The target was the probable DNA replication complex GINS protein PSF1 (gins1) from Dictyostelium discoideum.

Target sequence: MFTKTAIELIKELRGTDSIPHYNDTSIKATIDEMIALYEDLIKTITEHKEQKKEPFYLQHAITFHNSINRDKRCILAYLNERLNRIKEYRWSSGQSLLPDQLKERLSQNEIQFFSEYDKILTEYNSKVGLDLTIDPQPPKELYIEVRVIKELGEVVLNSGCTVNLNLNTTHFLKRSDITNLVKNGSLEHII

Starting antibody Fv, with heavy chain (HC) and light chain (LC) each numbered sequentially: VH: QVQLVQSGAEVKKPGASVKVSCKAFGYTFTGYVMHWVRQAPGQGLEWVGHIYPNSGDTKYAQKFQGRVTMTRDTSISTAYMELSRLRSDDTAVYYCARQVDAMRNWGFYFDYWGQGTMVTVSS VL: DIQMTQSPSSVSASVGDRVTIACRASQDINNSLNWYQQRPGKAPQLLIYKASRLQSGVPSRFSGSGSGTDFTLTINSLQPEDFATYYCQQYKRFPWTFGGGTKLEIK

In silico complex, binder last:
Amino acid sequence: MFTKTAIELIKELRGTDSIPHYNDTSIKATIDEMIALYEDLIKTITEHKEQKKEPFYLQHAITFHNSINRDKRCILAYLNERLNRIKEYRWSSGQSLLPDQLKERLSQNEIQFFSEYDKILTEYNSKVGLDLTIDPQPPKELYIEVRVIKELGEVVLNSGCTVNLNLNTTHFLKRSDITNLVKNGSLEHII
Amino acid sequence: QVQLVQSGAEVKKPGASVKVSCKAFGYTFTGYVMHWVRQAPGQGLEWVGHIYPNSGDTKYAQKFQGRVTMTRDTSISTAYMELSRLRSDDTAVYYCARQVDAMRNWGFYFDYWGQGTMVTVSS
Amino acid sequence: DIQMTQSPSSVSASVGDRVTIACRASQDINNSLNWYQQRPGKAPQLLIYKASRLQSGVPSRFSGSGSGTDFTLTINSLQPEDFATYYCQQYKRFPWTFGGGTKLEIK
């Protein structure tokens, strides 16, 4: 009963390899459900305090709480996956502008995100003297994007380079330099 | 194997309507945008519009806005294009074409086409 | 609307020749350009997408280049099966538009 709309958002993404239209209606409906569940949770807790014995209040409260969290996770997963696909488009296309058919599928915030992401990538490419999107394939044996899971601090790589691997920071590093760190769980490969 | 099979040729008088069907085989019909493209005899290709089979959302070239209606029936994996108030210059072969915009290559192109449906408009 | 202009409108060539077909967009379309081949009486078939990427199963003698407004399709050693009409197509803006076509004929 609860979280049905949120689950359908996730199924929508799984049904396509590209990006479907931004489902504003279902997002709003899921947020409205979360608000209603939150109100019911507060009511349940308040009435239990006043009445002192409701043998099922804990079951109701747990149900509301878990449903809120599931809706939240579904929305965040939906939005985050859409942003990941927008980033992948910028990498694979090599283009700073969105074609009309893709633009019609995106929210205004997502269009703005693409613009900001393009500025960052364009600035980075300019500094390194390359366009990293010319051959848009995942780096096979070259460089990968990693997130630091365990604080490592200053590390000297096999190549002789020194990098700072602070917790929760992201880096674009040569796979051969960090293979052991990825295997031992210190770094996480970001796809 | 992916295949698009269109309905047979049509002969119509000016002012009539025509409805062309395109049945999809060998893939998940709702996962790909379906387009309609026409080609007048001896002429080039002209985009008519597209439909998203999952939602039914459509977009038409302005030239056809108000005269064309694109629909689909997901239960039989079939797309339709209806063109009304036919004129002699609507005489053309009408193709359905499947669009690929997979995440990996992000190209927007037609990978499979129907065999075409000749629509002849003559008095 | 973005107009796509192809040149030449037709070309006569011999097996083994190198042929170049030009396509010009009226506005900047970056690399949002496809090339299609159409044999007489058949539906078009994709050759090149994103201006320069070869579709699976297309021979390596075909190549595409260009970005922005000026694009070329090159066939480096014509084969008998290459005699067809070639169309460029932009997908940057609606309506999607095609070039007028280039008919490649045996000399």

All structures were computed, and every effect came from comparing predicted interfaces rather than from measurement.

Histidine in place of HC Trp106 was predicted to impair binding. The tryptophan had rested against target Ser18, Ile19, Arg85, Tyr89 and Leu102, whereas the histidine met target Ser92 and Phe172. HC Met103 took over the contacts with target Ser18 and Ile19, and HC Tyr52 reached target Gln101. The polar imidazole was presumably a poor match for this partly hydrophobic surface. The starting design remained the template, the running best on which mutants were built.

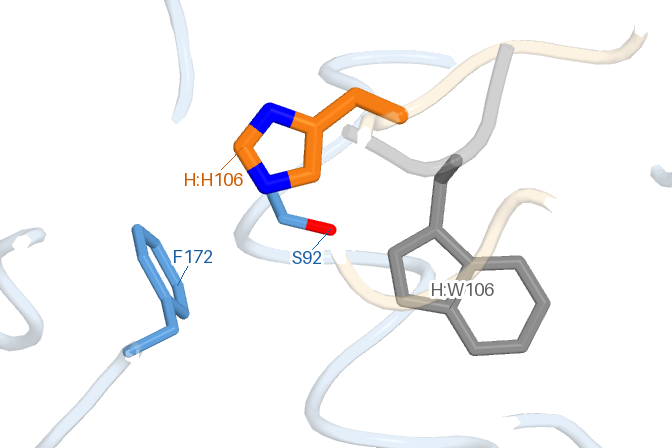
Histidine (orange) in place of HC Trp106 (gray), with target Ser92 and Phe172 in blue. These views use one predicted model apiece and draw its polar contacts as dashes; some don't hold up in repeat predictions, and the text doesn't count them.

The mutant with tyrosine in place of LC Phe94 was expected to be a stronger binder. Like the phenylalanine, the tyrosine lay against target Asp100, Gln101 and Glu104 and bonded to the aspartate through its backbone, but it also formed a hydrogen bond to Glu104. The pose shifted, and HC His50 gained a hydrogen bond to target Gln101. Offering a hydroxyl to a nearby carboxylate probably accounted for the benefit, and this mutant became the template.

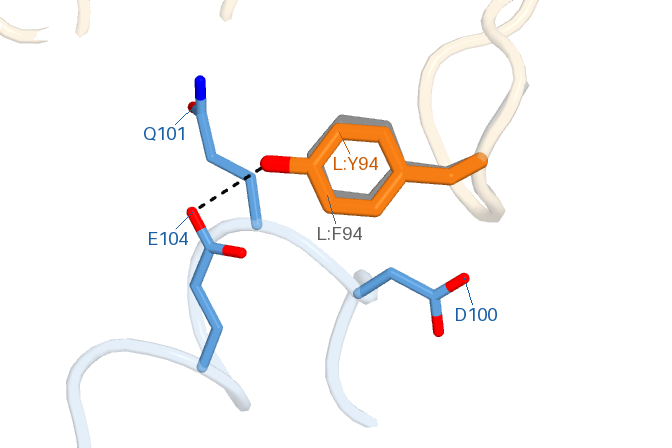
Tyrosine in place of LC Phe94, with target Asp100, Gln101 and Glu104.

Methionine in place of HC Lys59 was expected to hurt severely. The lysine had formed a salt bridge with target Glu104, and the mutant could not be placed reliably on the target. Methionine is similar in length but uncharged, which suggested that the positive charge mattered here. The template was unchanged.

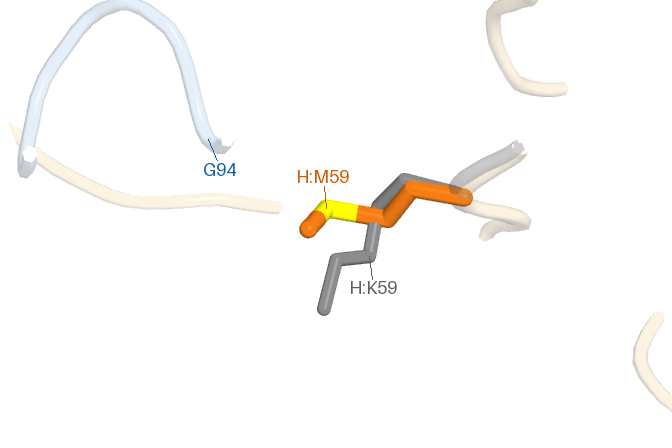
Methionine in place of HC Lys59, with target Gly94.

With valine in place of HC Phe108, the antibody was expected to be a far weaker binder. In the template the phenylalanine only grazed target Pro99 and Gln101, yet the mutant had no dependable binding orientation. Such light contacts did not explain so large an effect, although the ring may have supported the shape of the third HC loop. The phenylalanine was retained.

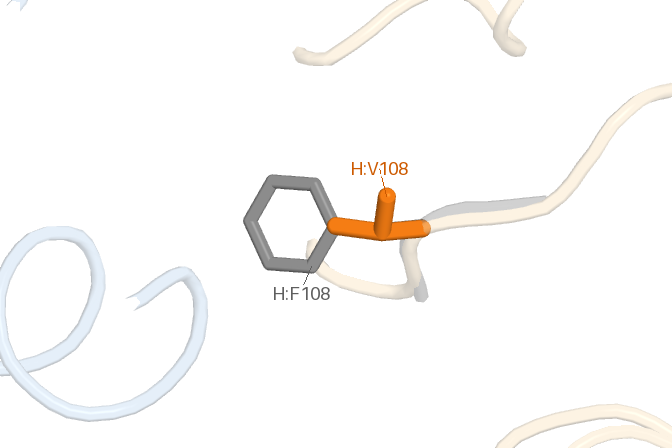
Valine in place of HC Phe108, with the two side chains overlaid.

Tyrosine in place of HC Lys59 was predicted to impair binding greatly. The mutation removed the salt-bridge partner of target Glu104 and left the geometry of the complex uncertain. Tyrosine can donate a hydrogen bond but, like methionine, carries no charge, reinforcing the inference that this position needed a cation. The template kept its lysine.

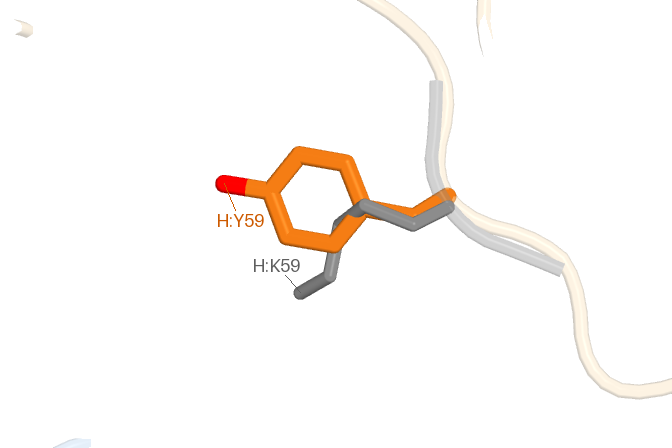
Tyrosine in place of HC Lys59, with the two side chains overlaid.

Lysine in place of LC Asn30, together with asparagine in place of LC Trp96, was expected to hurt. LC Lys30 maintained contact with target Gln95 and extended to Leu97, but LC Asn96 found no stable partner where the tryptophan had covered target Gln101. As the pose shifted, HC Thr28 and HC Tyr32 formed hydrogen bonds to target Glu154 and Asn164, respectively. Meanwhile, HC Lys59 lost its salt bridge, HC His50 its bond to target Gln101, and HC Trp106 its contact with target Ser18. Removing the LC indole may have unsettled the region around target Gln101, but the mutations were not tested separately. Neither was kept.

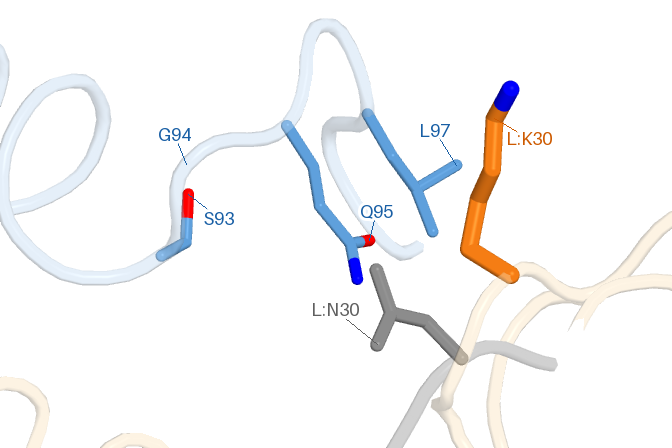
Lysine in place of LC Asn30, with target Ser93, Gly94, Gln95 and Leu97.

Alanine in place of HC Trp106, together with glutamine in place of LC Asn30, was predicted to improve binding. The pose shifted, and the tryptophan's broad footprint gave way to alanine contacts with target Tyr89, Ser92 and Ser93. HC Met103 settled against target Ser18, Ile19 and Tyr89, all formerly touched by the tryptophan. LC Gln30 stayed beside target Gln95 and added hydrogen bonds to target Ser96 and to the backbone of Ser96 and Leu97. The small, nonpolar alanine may have made room for the methionine without introducing histidine's polar ring, while the longer amide may have reached groups that asparagine could not. Neither mutation could be credited alone, and both entered the template.

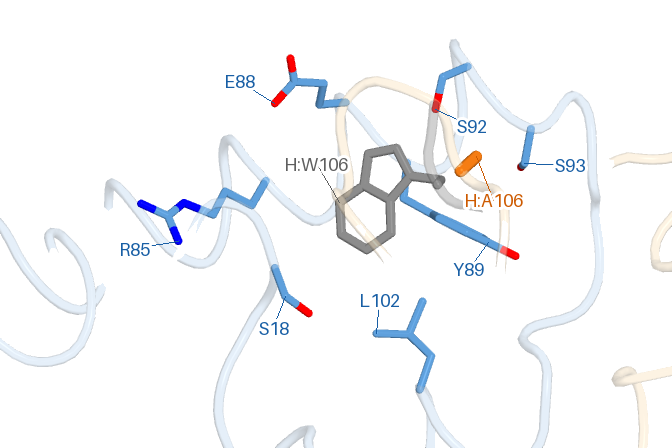
Alanine in place of HC Trp106, with target Ser18, Arg85, Glu88, Tyr89, Ser92, Ser93 and Leu102.

A mutant carrying tyrosine in place of HC Asp101 and histidine in place of LC Gln30 was expected to be a much weaker binder. The aspartate had made a hydrogen bond to target Ser18 and a salt bridge with target Arg105, and the glutamine had engaged target Gln95 through Leu97. No trustworthy pose emerged for the mutant. Rigid rings may have fitted these polar sites poorly, but the share of each mutation was unknown, and the template stood.

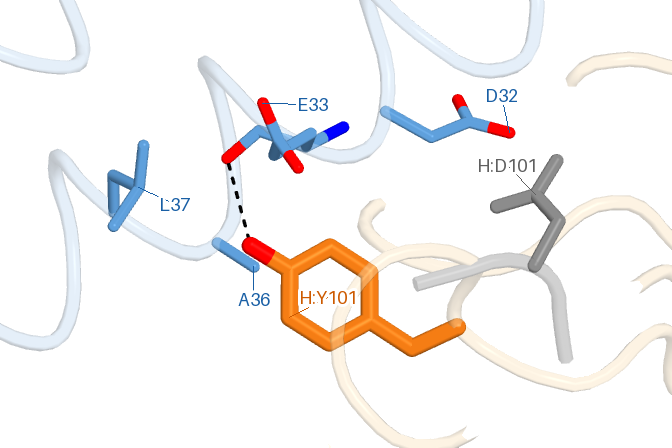
Tyrosine in place of HC Asp101, with target Asp32, Glu33, Ala36 and Leu37.

Glutamate in place of HC Tyr52, combined with threonine in place of HC Ala102, was predicted to leave binding about the same. The tyrosine had leaned on target His21 and formed hydrogen bonds to target Glu104 and Arg105. The glutamate gave up those bonds but both touched and bonded to His21, while the threonine lay against target Asp17 as the alanine had. Elsewhere, HC Arg104 reached target Ile191 and LC Ser60 bonded to target Lys150. Gains and losses apparently balanced, and the pair was not adopted.

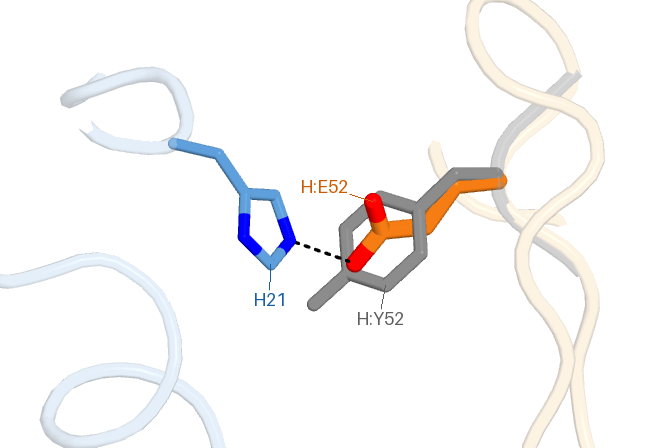
Glutamate in place of HC Tyr52, with target His21.

Serines in place of HC Ala102 and HC Asn105 were expected neither to help nor to hurt. HC Ser102 only brushed target Asp17 and Ser18, where the alanine had sat against Asp17, and HC Ser105 was as marginal a neighbour of target Ser92 as the asparagine had been. HC Arg104 picked up contacts with target Lys183 and Asn184, while LC Arg93 lost a hydrogen bond to the backbone of target Leu98. Both mutated positions seemed peripheral, and the template was left as it was.

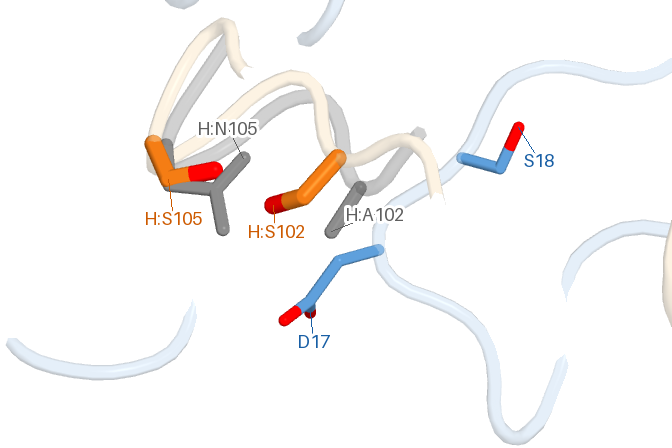
Serines in place of HC Ala102 and HC Asn105, with target Asp17 and Ser18.

Serine in place of HC Ala102, paired with methionine in place of LC Ser32, was expected to help slightly. HC Ser102 again made only glancing contact with target Asp17 and Ser18. LC Met32 traded a hydrogen bond to target Gln95 for packing against target Pro99, which HC Phe108 now also met more closely. LC Asn31 and LC Lys92 lost hydrogen bonds to target Gln95, and the latter also lost one to the backbone of target Leu97. Nonpolar coverage of the proline may have narrowly outweighed these losses, although the methionine was never tested alone. Both mutations were carried into the template.

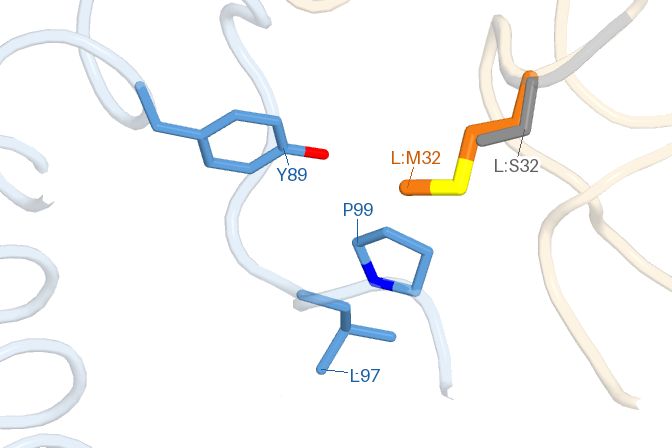
Methionine in place of LC Ser32, with target Tyr89, Leu97 and Pro99.

Asparagine in place of HC Asp101 was predicted to impair binding. The amide formed hydrogen bonds to target Thr16 and the backbone of Ser18, but could not reproduce the aspartate's salt bridge with target Arg105. HC Arg104 also lost its salt bridge with target Asp17 and its packing against Glu88. New contacts from HC Phe108 to target Tyr89 and Gln101, and from LC Met32 to target Leu97, did not compensate. Because asparagine and aspartate are nearly the same shape, the result pointed to the negative charge. The aspartate stayed in the template.

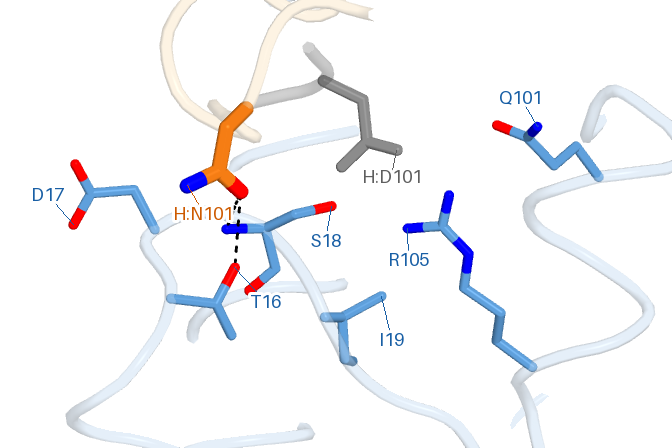
Asparagine in place of HC Asp101, with target Thr16, Asp17, Ser18, Ile19, Gln101 and Arg105.

With glutamine in place of LC Tyr94, the antibody was expected to be a comparable binder. The glutamine preserved the contact with target Gln101 and the hydrogen bond to Glu104, though not the tyrosine's other interactions. HC His50 and HC Tyr52 lost their hydrogen bonds to the target, while the backbone of HC Ala106 bonded to target Ser92 and LC Arg53 met target Asp135. A donor for target Glu104 thus appeared to matter more here than an aromatic ring. The template retained tyrosine.

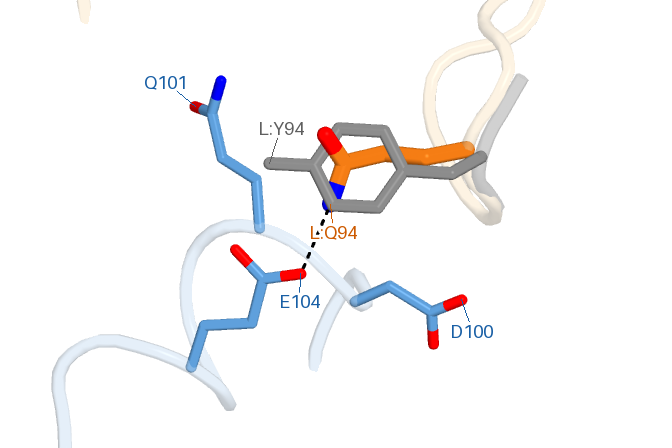
Glutamine in place of LC Tyr94, with target Asp100, Gln101 and Glu104.

Tyrosine in place of HC Arg104 was predicted to make little difference to binding. The ring lay against target Asp17 and Glu88 as the arginine had, but without its salt bridges. HC Met103 gained a main-chain hydrogen bond with target Tyr89, and LC Arg93 lost its salt bridge with target Asp100. Charge seemed dispensable at this position so long as the packing persisted. The mutation was not carried forward.

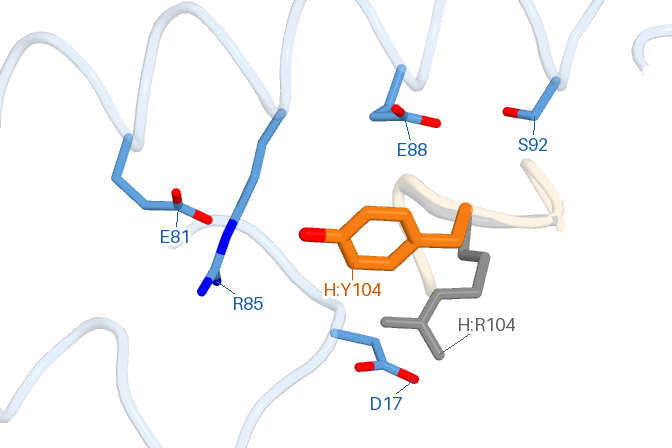
Tyrosine in place of HC Arg104, with target Asp17, Glu81, Arg85, Glu88 and Ser92.

The best design overall combined HC Ser102 and HC Ala106 with LC Gln30, LC Met32 and LC Tyr94. It was expected to be a far stronger binder than the starting antibody, and its interface was predicted with confidence.

Final sequence: VH: QVQLVQSGAEVKKPGASVKVSCKAFGYTFTGYVMHWVRQAPGQGLEWVGHIYPNSGDTKYAQKFQGRVTMTRDTSISTAYMELSRLRSDDTAVYYCARQVDSMRNAGFYFDYWGQGTMVTVSS VL: DIQMTQSPSSVSASVGDRVTIACRASQDIQNMLNWYQQRPGKAPQLLIYKASRLQSGVPSRFSGSGSGTDFTLTINSLQPEDFATYYCQQYKRYPWTFGGGTKLEIK

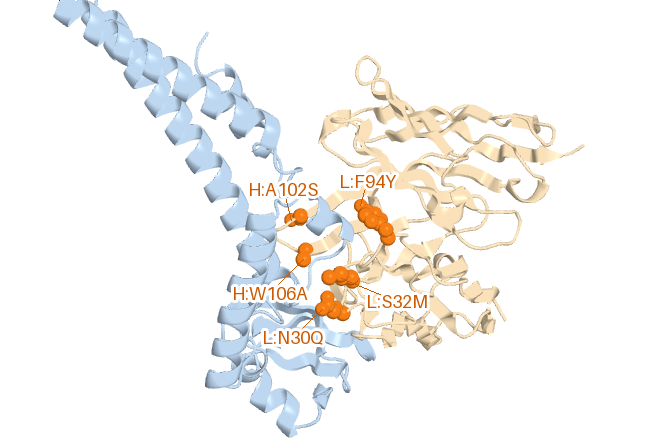
The whole final complex, with the target in pale blue, the antibody in pale orange and the side chains that differ from the start as orange spheres.

Taken together, the predictions favored a binder that matched the charges of target Glu104 and Arg105, using a cation at HC position 59 and a carboxylate at HC position 101. They also favored a hydrogen-bond donor for target Glu104 at LC position 94, where tyrosine and glutamine served about equally. Nearby, HC His50, HC Gln99 and LC Trp96 surrounded target Gln101, while the aromatic HC Phe108 and nonpolar LC Met32 covered target Pro99. The preferred design paired a small residue at HC position 106, beside HC Met103 on the hydrophobic patch of target Ile19, Tyr89 and Leu102, with glutamine at LC position 30, although the evidence supported these only jointly.

HC positions 52, 102, 104 and 105 tolerated the substitutions tried, so not every modelled salt bridge or hydrogen bond was essential. The predictions argued against neutralizing HC Lys59 or HC Asp101, shrinking HC Phe108 to valine and placing histidine at HC position 106, and, less certainly, against giving up the ring of LC Trp96.